The target is a sensory transduction regulator from Deinococcus, possibly a single domain of it: MTESAEHAPTALVPTRYATEVLEFLAEEGFRPSLDDEGDVVFKYEGGWYFLVTSKEDATYFALYHLRFWSLDDAAERLRAHEAAALAHMNIRVGRITVLDDNVSASVDAYLPDDQAWRSLLMRNLSGLQALVRAFRDSMHAQLEN

The starting binder was a 63-residue minibinder: MVDELINRMQKAGDTSDENILKIIAEFGKEHGLSSEKIKEIQEIFNTANSIDEFAKAVRELLS

The two are predicted to dock like this:
Amino acid sequence: MTESAEHAPTALVPTRYATEVLEFLAEEGFRPSLDDEGDVVFKYEGGWYFLVTSKEDATYFALYHLRFWSLDDAAERLRAHEAAALAHMNIRVGRITVLDDNVSASVDAYLPDDQAWRSLLMRNLSGLQALVRAFRDSMHAQLEN
Amino acid sequence: MVDELINRMQKAGDTSDENILKIIAEFGKEHGLSSEKIKEIQEIFNTANSIDEFAKAVRELLS
Repeated sequence: MTESAEHAPTALVPTRYATEVLEFLAEEGFRPSLDDEGDVVFKYEGGWYFLVTSKEDATYFALYHLRFWSLDDAAERLRAHEAAALAHMNIRVGRITVLDDNVSASVDAYLPDDQAWRSLLMRNLSGLQALVRAFRDSMHAQLEN
Repeated sequence: MVDELINRMQKAGDTSDENILKIIAEFGKEHGLSSEKIKEIQEIFNTANSIDEFAKAVRELLS
């Protein structure tokens, strides 16, 4: 007797990595939760972030701040590319990705062991915020005129 | 309407939760939304896990 694949959802059970990240962020004062994919999501400074924890691989660090800036037209997209380039010159970590209709930011890295994320999560969050702030400042300076 | 709200929220100079909640209130007043609707949007902001979740819930509320 075979069961349908619809009755074996793996994404409903958090990975050990996700569980550890949830506990870590809660202790740091955040209100993290698990999304439908099994990634850990949390809100910070008016935005939403997630750490990729749906795979049981604590040696791959991937922190995302998706769709934090909407792009209204091609002229704005060009300005966003310039702002991203400046941010990358001035901030040591992270990447701004300019897409057709939005801008996203991320920090990803392979780690030397499955515990290193603990010492890096808050620092990389801070670095990602600095990168996003640099981008935002550049965009706002352009809007003044 | 929802796209305009999100655009304003994302492009604010101050992205603290306090300021975003204020932006939602100002947006609601500008668009004639009741105090109840404004509070509902603010609660969606407080509880949503992603920008997409926020946008979907607000669209549903205002549809």

The site spanned several strands, loops and helices of the target. From the binder's first helix, Gln10 lay against target Phe68 and Trp69 and hydrogen-bonded to the surrounding loop, while binder Lys11 formed salt bridges with target Asp72 and Glu76. Binder Phe45, Ile51 and Phe54 gathered around target Trp48. Elsewhere, binder Asp17 paired with target Lys43, binder Asp52 paired with target Arg67, and binder Asn49 reached target Ser33 and Val41. Every structure and binding outcome described here was predicted by computation, and none was measured.

Thr15Ile + Asn46Tyr + Ser50Ala underperformed the starting design in silico. Binder Thr15 had made a backbone hydrogen bond with target Gly46, whereas isoleucine simply rested against target Gly46 and Arg136. Binder positions 46 and 50 only grazed the target before and after, and the backbone of binder Phe45 lost its hydrogen bond to target Lys43. The added packing may not have repaid the lost bonds. The starting design remained the baseline.

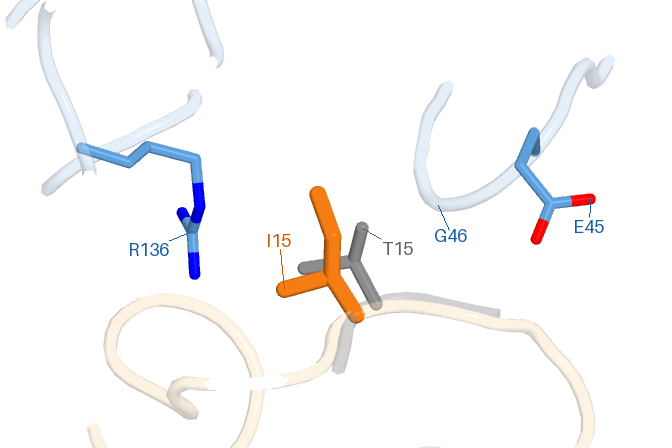
Thr15Ile is shown near target Glu45, Gly46 and Arg136, with the old side chain gray, the new one orange and target residues blue. These views use one predicted model apiece and draw its polar contacts as dashes; some don't hold up in repeat predictions, and the text doesn't count them.

Thr15Val + Ile20Thr + Asn49Gln was predicted to strengthen binding. Binder Gln49 kept asparagine's hydrogen bond to target Ser33 and its contact with Val41, and added a hydrogen bond to the backbone of target Leu34, plausibly because it is one methylene longer. Binder Val15 gave up the bond to target Gly46, binder position 20 had no lasting contact in either form, and binder Asn7 gained a hydrogen bond to target Asp72. The credit cannot be divided among the substitutions, and all three entered the baseline.

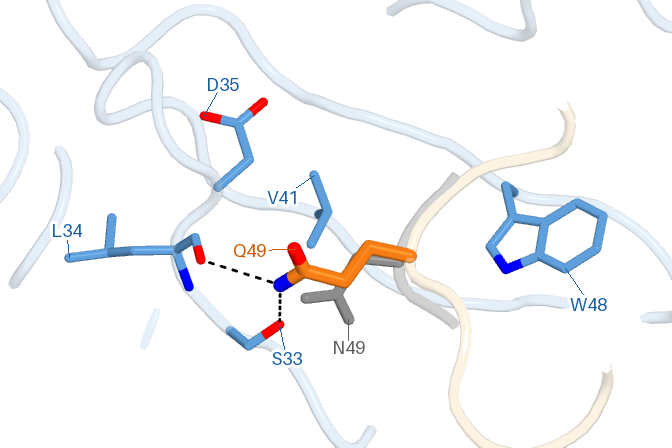
Asn49Gln is shown with target Ser33, Leu34, Asp35, Val41 and Trp48.

With Lys11Glu + Asp17Gln + Ala48Met, the binder was far less likely to bind, by the model, and the baseline stood. The design could not be placed reliably, so only the old contacts offer clues. Glutamate put a negative charge where binder Lys11 had paired with target Asp72 and Glu76, and glutamine removed the charge that binder Asp17 had offered target Lys43. Methionine also added bulk where the binder's backbone had bonded to target Trp48.

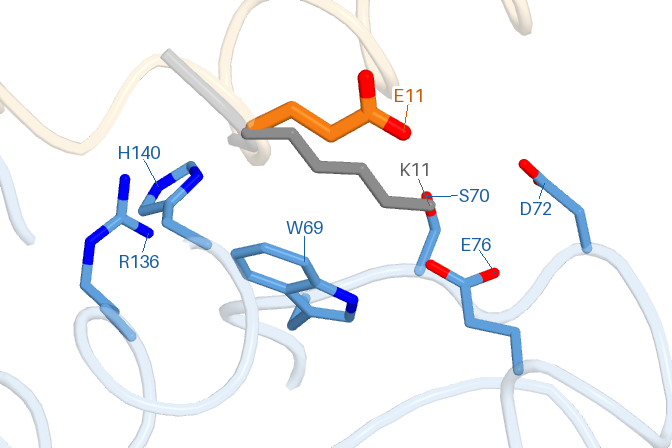
Lys11Glu is overlaid on the baseline's pose beside target Trp69, Ser70, Asp72, Glu76, Arg136 and His140.

Gln10Ile + Val15Ser + Asp52Tyr was expected to hurt badly and was dropped. No dependable binding arrangement emerged. Binder Gln10 had hydrogen-bonded to the backbone of target Arg67 and Ser70, which isoleucine's hydrocarbon side chain cannot do, and tyrosine could not reproduce the salt bridge from binder Asp52 to target Arg67. Binder Val15 had made only glancing contact, so its replacement is harder to interpret.

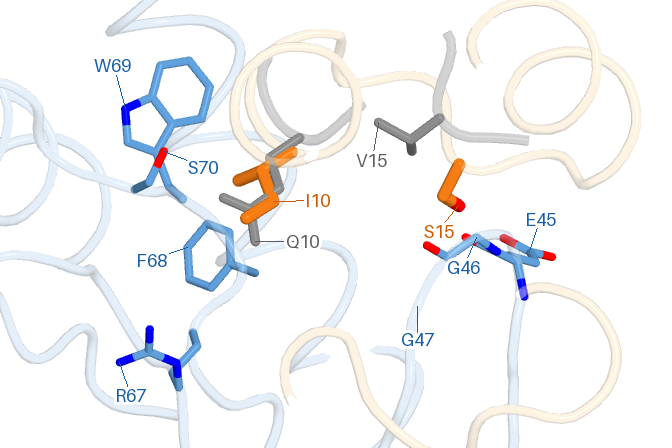
Gln10Ile and Val15Ser are superimposed on the baseline's pose, with target Glu45, Gly46 and Arg67 through Ser70.

Lys11Ser + Asn46Leu + Asp52Glu was predicted to bind much more weakly and was also set aside. Its position on the target was uncertain. Serine has neither the charge that binder Lys11 had presented to target Asp72 and Glu76 nor the length to lie along target Trp69. That makes it a reasonable suspect, since binder Glu52 kept its charge and binder Asn46 had only brushed target Lys43, but it was not tested alone.

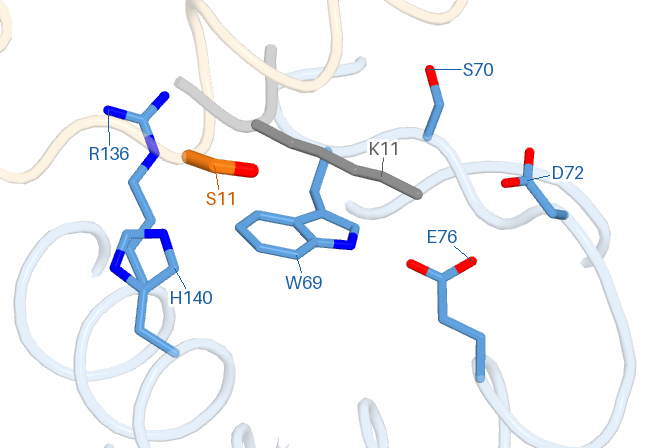
Lys11Ser appears with target Trp69, Ser70, Asp72, Glu76, Arg136 and His140.

For Asn7His + Gln10His + Ile51Glu, the prediction was weaker binding, leaving the baseline unchanged. Both histidines preserved the hydrogen bonds of the amides they replaced. Binder Glu51 still touched target Trp48 but lost isoleucine's contact with target Arg67, and a carboxylate probably suits that aromatic neighborhood poorly. Binder Gln49 traded its bonds to target Ser33 and Leu34 for the backbone of target Arg31, and binder Phe45 lost its bond to target Lys43. New packing, including binder Met9 against target Trp48, apparently did not compensate.

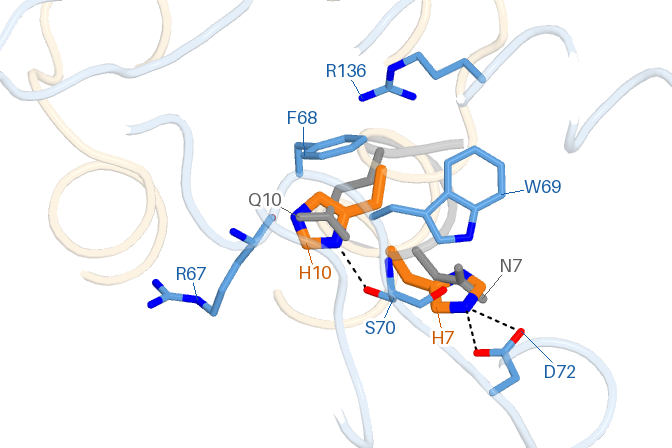
Gln10His and Asn7His are shown with target Arg67 through Ser70, Asp72 and Arg136.

Gly13Glu + Ser50Trp + Asp52Tyr underperformed by a wide margin in silico and was not kept. Binder Glu13 leaned on target His140, which glycine had scarcely reached, but sat near the like charge of target Glu144. Binder Trp50 turned a marginal contact into packing against target Trp48 and Leu66. Binder Tyr52, however, lost both aspartate's salt bridge and its packing with target Arg67, and binder Gln10 lost its bond to the side chain of target Ser70. Disengagement at position 52 or the bulk at position 50 may have been responsible.

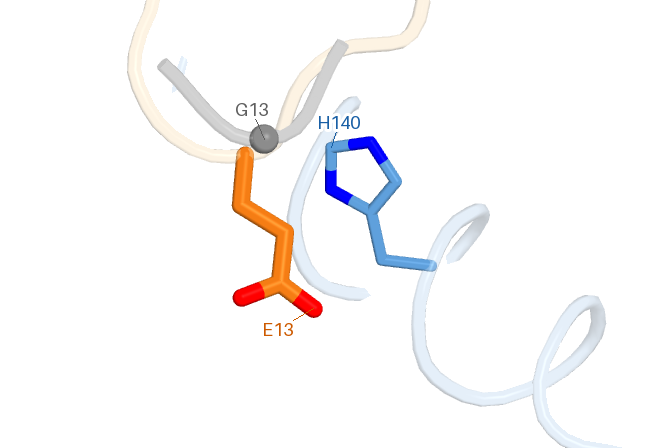
Gly13Glu is shown next to target His140.

Lys11His + Ala48Trp + Phe54Trp was predicted to weaken binding greatly, so the baseline held. The model found no convincing placement. Histidine is shorter than lysine and mostly neutral, making it an unlikely partner for target Asp72 and Glu76. Binder Ala48 and Phe54 had both contacted target Trp48, and putting tryptophans there may have overcrowded it.

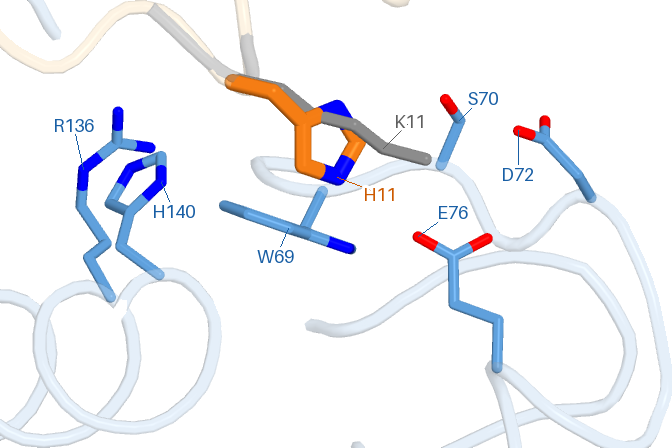
Lys11His is laid over the baseline's pose, with target Trp69, Ser70, Asp72, Glu76, Arg136 and His140.

By the model, Asn7His + Thr20Ile + Gln49His was much less likely to bind, and it was discarded. Binder His7 kept the bond to target Asp72, and the restored binder Ile20 made no persistent contact. Binder His49 lay against target Ser33 and Val41 and bonded to the backbone of target Arg31, giving up glutamine's bonds to Ser33 and Leu34. Binder Phe45 lost its bond to target Lys43, and binder Ile51 came off target Arg67, suggesting that this whole stretch sat less well.

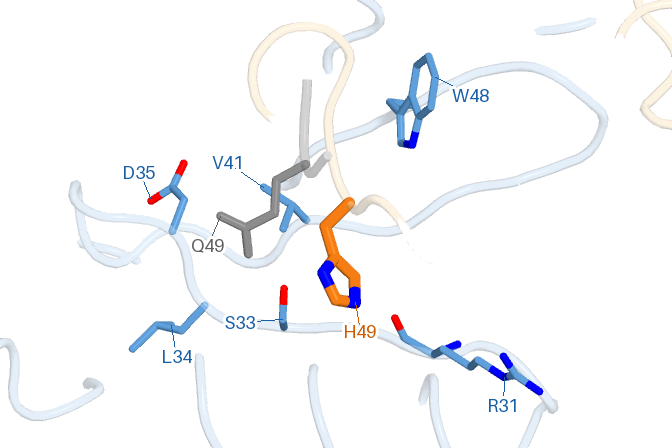
Gln49His is drawn with target Arg31, Ser33, Leu34, Asp35, Val41 and Trp48.

Gly13Glu + Ile51Val + Asp52Leu outperformed the baseline in silico. Binder Val51 retained isoleucine's contacts with target Trp48 and Arg67. Binder Leu52 gave up the salt bridge but stayed against target Arg67, whose long side chain offers nonpolar surface as well as charge. Binder Glu13 again met target His140 near Glu144, and binder Gln49 gained contact with target Asp35, while binder Gln10 lost its bond to the side chain of target Ser70.

Both Glu13 and that lost bond had also appeared in Gly13Glu + Ser50Trp + Asp52Tyr, so neither decided the outcome alone. The comparison suggests that staying packed against target Arg67 mattered more than pairing with its charge. Gly13Glu + Ile51Val + Asp52Leu was carried forward into the baseline.

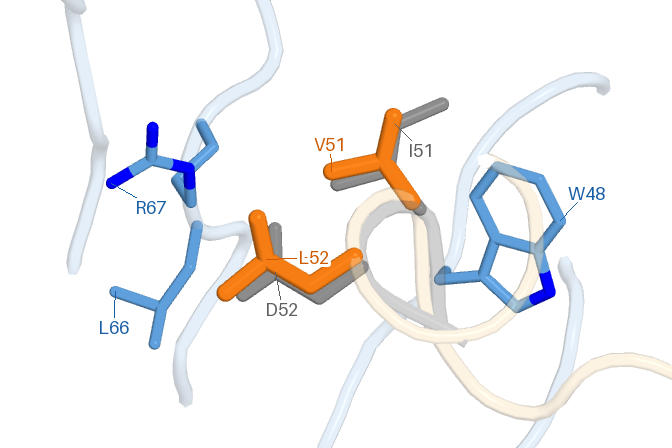
Ile51Val and Asp52Leu are shown with target Trp48, Leu66 and Arg67.

Asn7Ser + Gln10Asn + His31Lys was predicted to bind far more weakly than this new baseline and was not adopted. Binder Ser7 lost the hydrogen bond to target Asp72. Binder Asn10 still lay on target Phe68 and Trp69 and bonded to Ser70, but no longer reached the backbone of target Arg67. Binder position 31 stayed out of the interface, while binder Gln49 lost its contacts with target Leu34 and Asp35. Shortening the polar side chains of the first helix is a plausible cause.

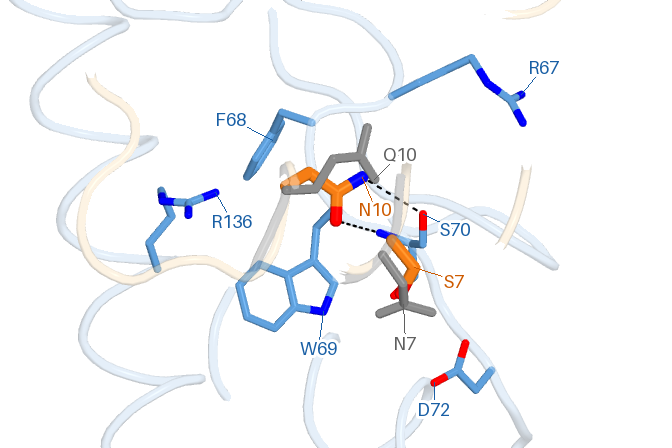
Gln10Asn and Asn7Ser appear beside target Arg67 through Ser70, Asp72 and Arg136.

Ile6Val + Gln10Asn + Lys39Arg was expected to hurt severely, and the baseline stayed. Binder Asn10 bonded to the side chain of target Ser70 but lost glutamine's bonds to the backbone of target Arg67 and Ser70. Binder Asn7, though unchanged, let go of target Asp72. Binder Val6 gained only a faint contact with target Ser70, and neither residue at binder position 39 engaged the target.

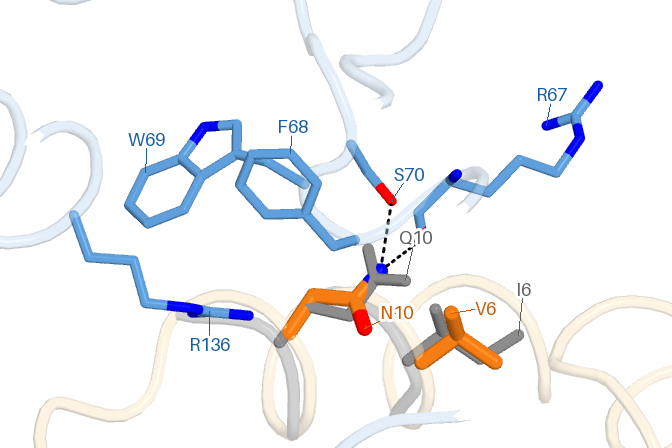
Gln10Asn and Ile6Val are shown with target Arg67 through Ser70 and Arg136.

Asn7Ser + Gln10Asn + Lys39Arg likewise underperformed heavily in silico and was dropped. Binder Ser7 again lacked the bond to target Asp72, binder Asn10 missed the backbone of target Arg67, and binder Arg39 had no stable contact. This time binder Gln49 kept its contacts, which points toward the first helix as the source of the trouble.

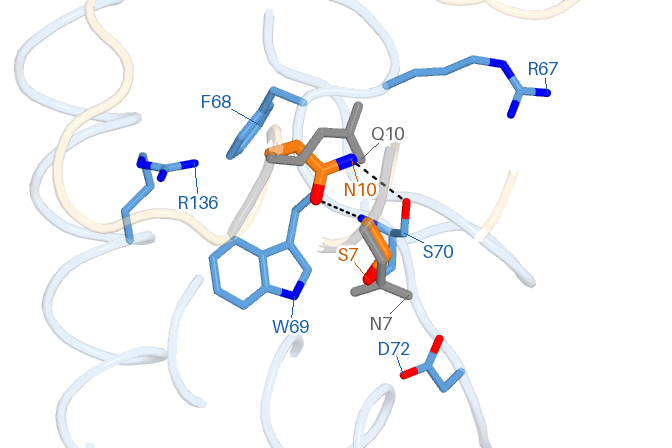
Target Arg67 through Ser70, Asp72 and Arg136 are drawn around Gln10Asn and Asn7Ser.

Glu13Ser + Gln49Trp + Ser50Val was predicted to weaken binding sharply and was not retained. Binder Ser13 kept little of glutamate's contact with target His140. Binder Trp49 still touched target Val41 but lost the hydrogen bonds to target Ser33 and Leu34 and the contact with Asp35, so a large ring seems a poor match for that strand. Binder position 50 remained peripheral, and binder Phe54 came away from target Trp48.

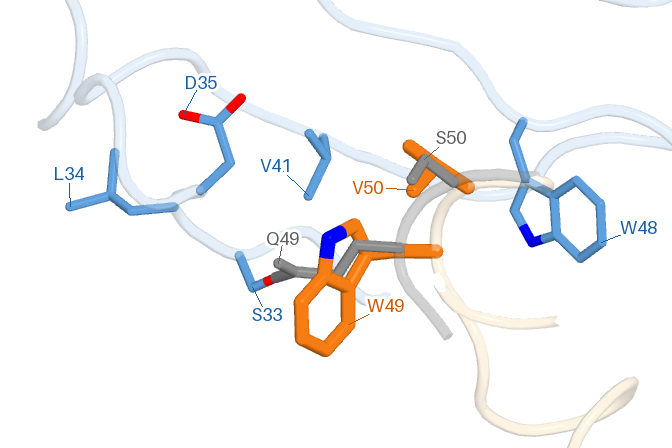
Gln49Trp and Ser50Val are shown with target Ser33, Leu34, Asp35, Val41 and Trp48.

Glu13Asp + Ala48Phe + Leu52Phe made binding far less likely, by the model, and left the baseline in place. There was no trustworthy complex from which to read new contacts. Aspartate shortened the side chain that had rested on target His140, and the phenylalanines may have been too large where binder Ala48 had met target Trp48 and binder Leu52 had met target Arg67.

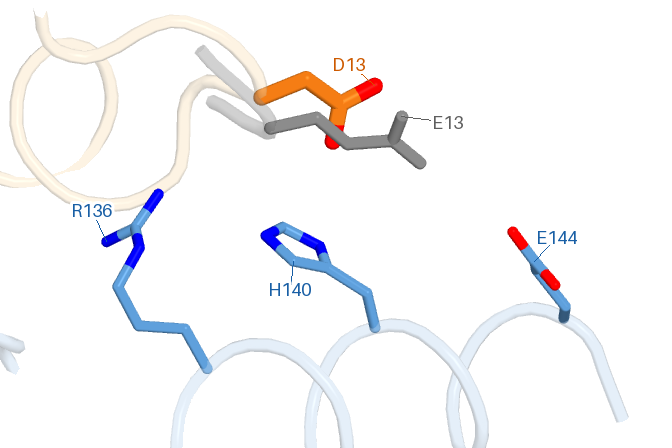
Glu13Asp is shown with target Arg136, His140 and Glu144.

Gln10Asn + Val15Thr + Asn46Asp was predicted to bind much more weakly and was not kept. Binder Thr15 settled against target Arg136, and binder Asp46 formed a salt bridge with target Arg31, both from previously marginal positions. However, binder Asn10 lost the bonds to the backbone of target Arg67 and Ser70, and binder Asn7 lost its bond to target Asp72. Every design containing Gln10Asn shared the missing Arg67 bond and a large predicted setback, which implicates the shorter amide without isolating it.

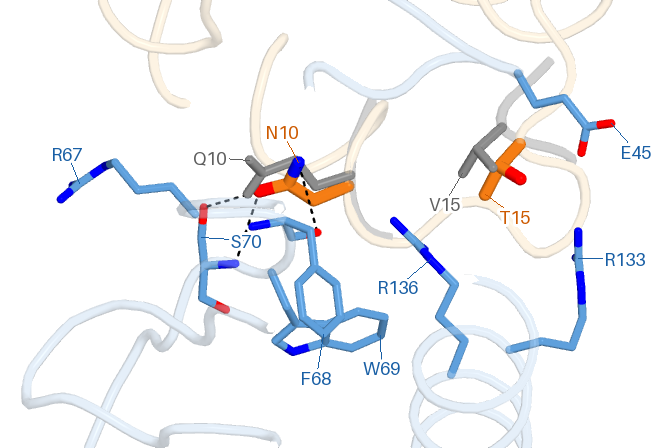
Gln10Asn and Val15Thr appear with target Glu45, Arg67 through Ser70, Arg133 and Arg136.

The best design overall carried Gly13Glu + Thr15Val + Ile20Thr + Asn49Gln + Ile51Val + Asp52Leu. It far outperformed the starting design in silico, and its interface was predicted with confidence.

Its sequence was: MVDELINRMQKAEDVSDENTLKIIAEFGKEHGLSSEKIKEIQEIFNTAQSVLEFAKAVRELLS

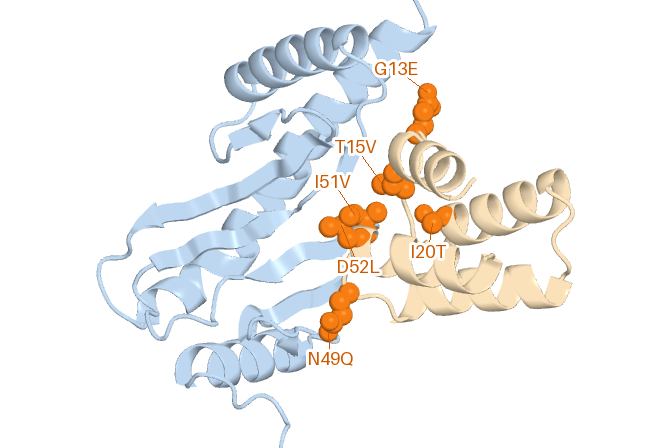
The final complex is shown with the target pale blue, the binder pale orange and the side chains that differ from the start as orange spheres.

For this target, the predictions favor a binder whose first helix grips the target loop from Arg67 to Asp72. That means glutamine at binder position 10, long enough to bond to the loop's backbone while lying on its aromatic rings, lysine at 11 for target Trp69, Asp72 and Glu76, and a hydrogen-bond donor such as asparagine at 7. They also favor a nonpolar cluster around target Trp48, made of binder Phe45, Phe54 and valine or isoleucine at 51, with a small alanine at 48. Binder Gln49 suits the target strand from Ser33 to Asp35, binder Asp17 complements target Lys43, and binder position 52 can be leucine, resting against target Arg67 without a salt bridge.

Because substitutions always came in groups, the cautions are inferences too. The predictions argue against shortening binder Gln10 or making it nonpolar, removing the positive charge at 11, placing an acid at 51, and putting bulky or aromatic side chains at 48, 49 or 52.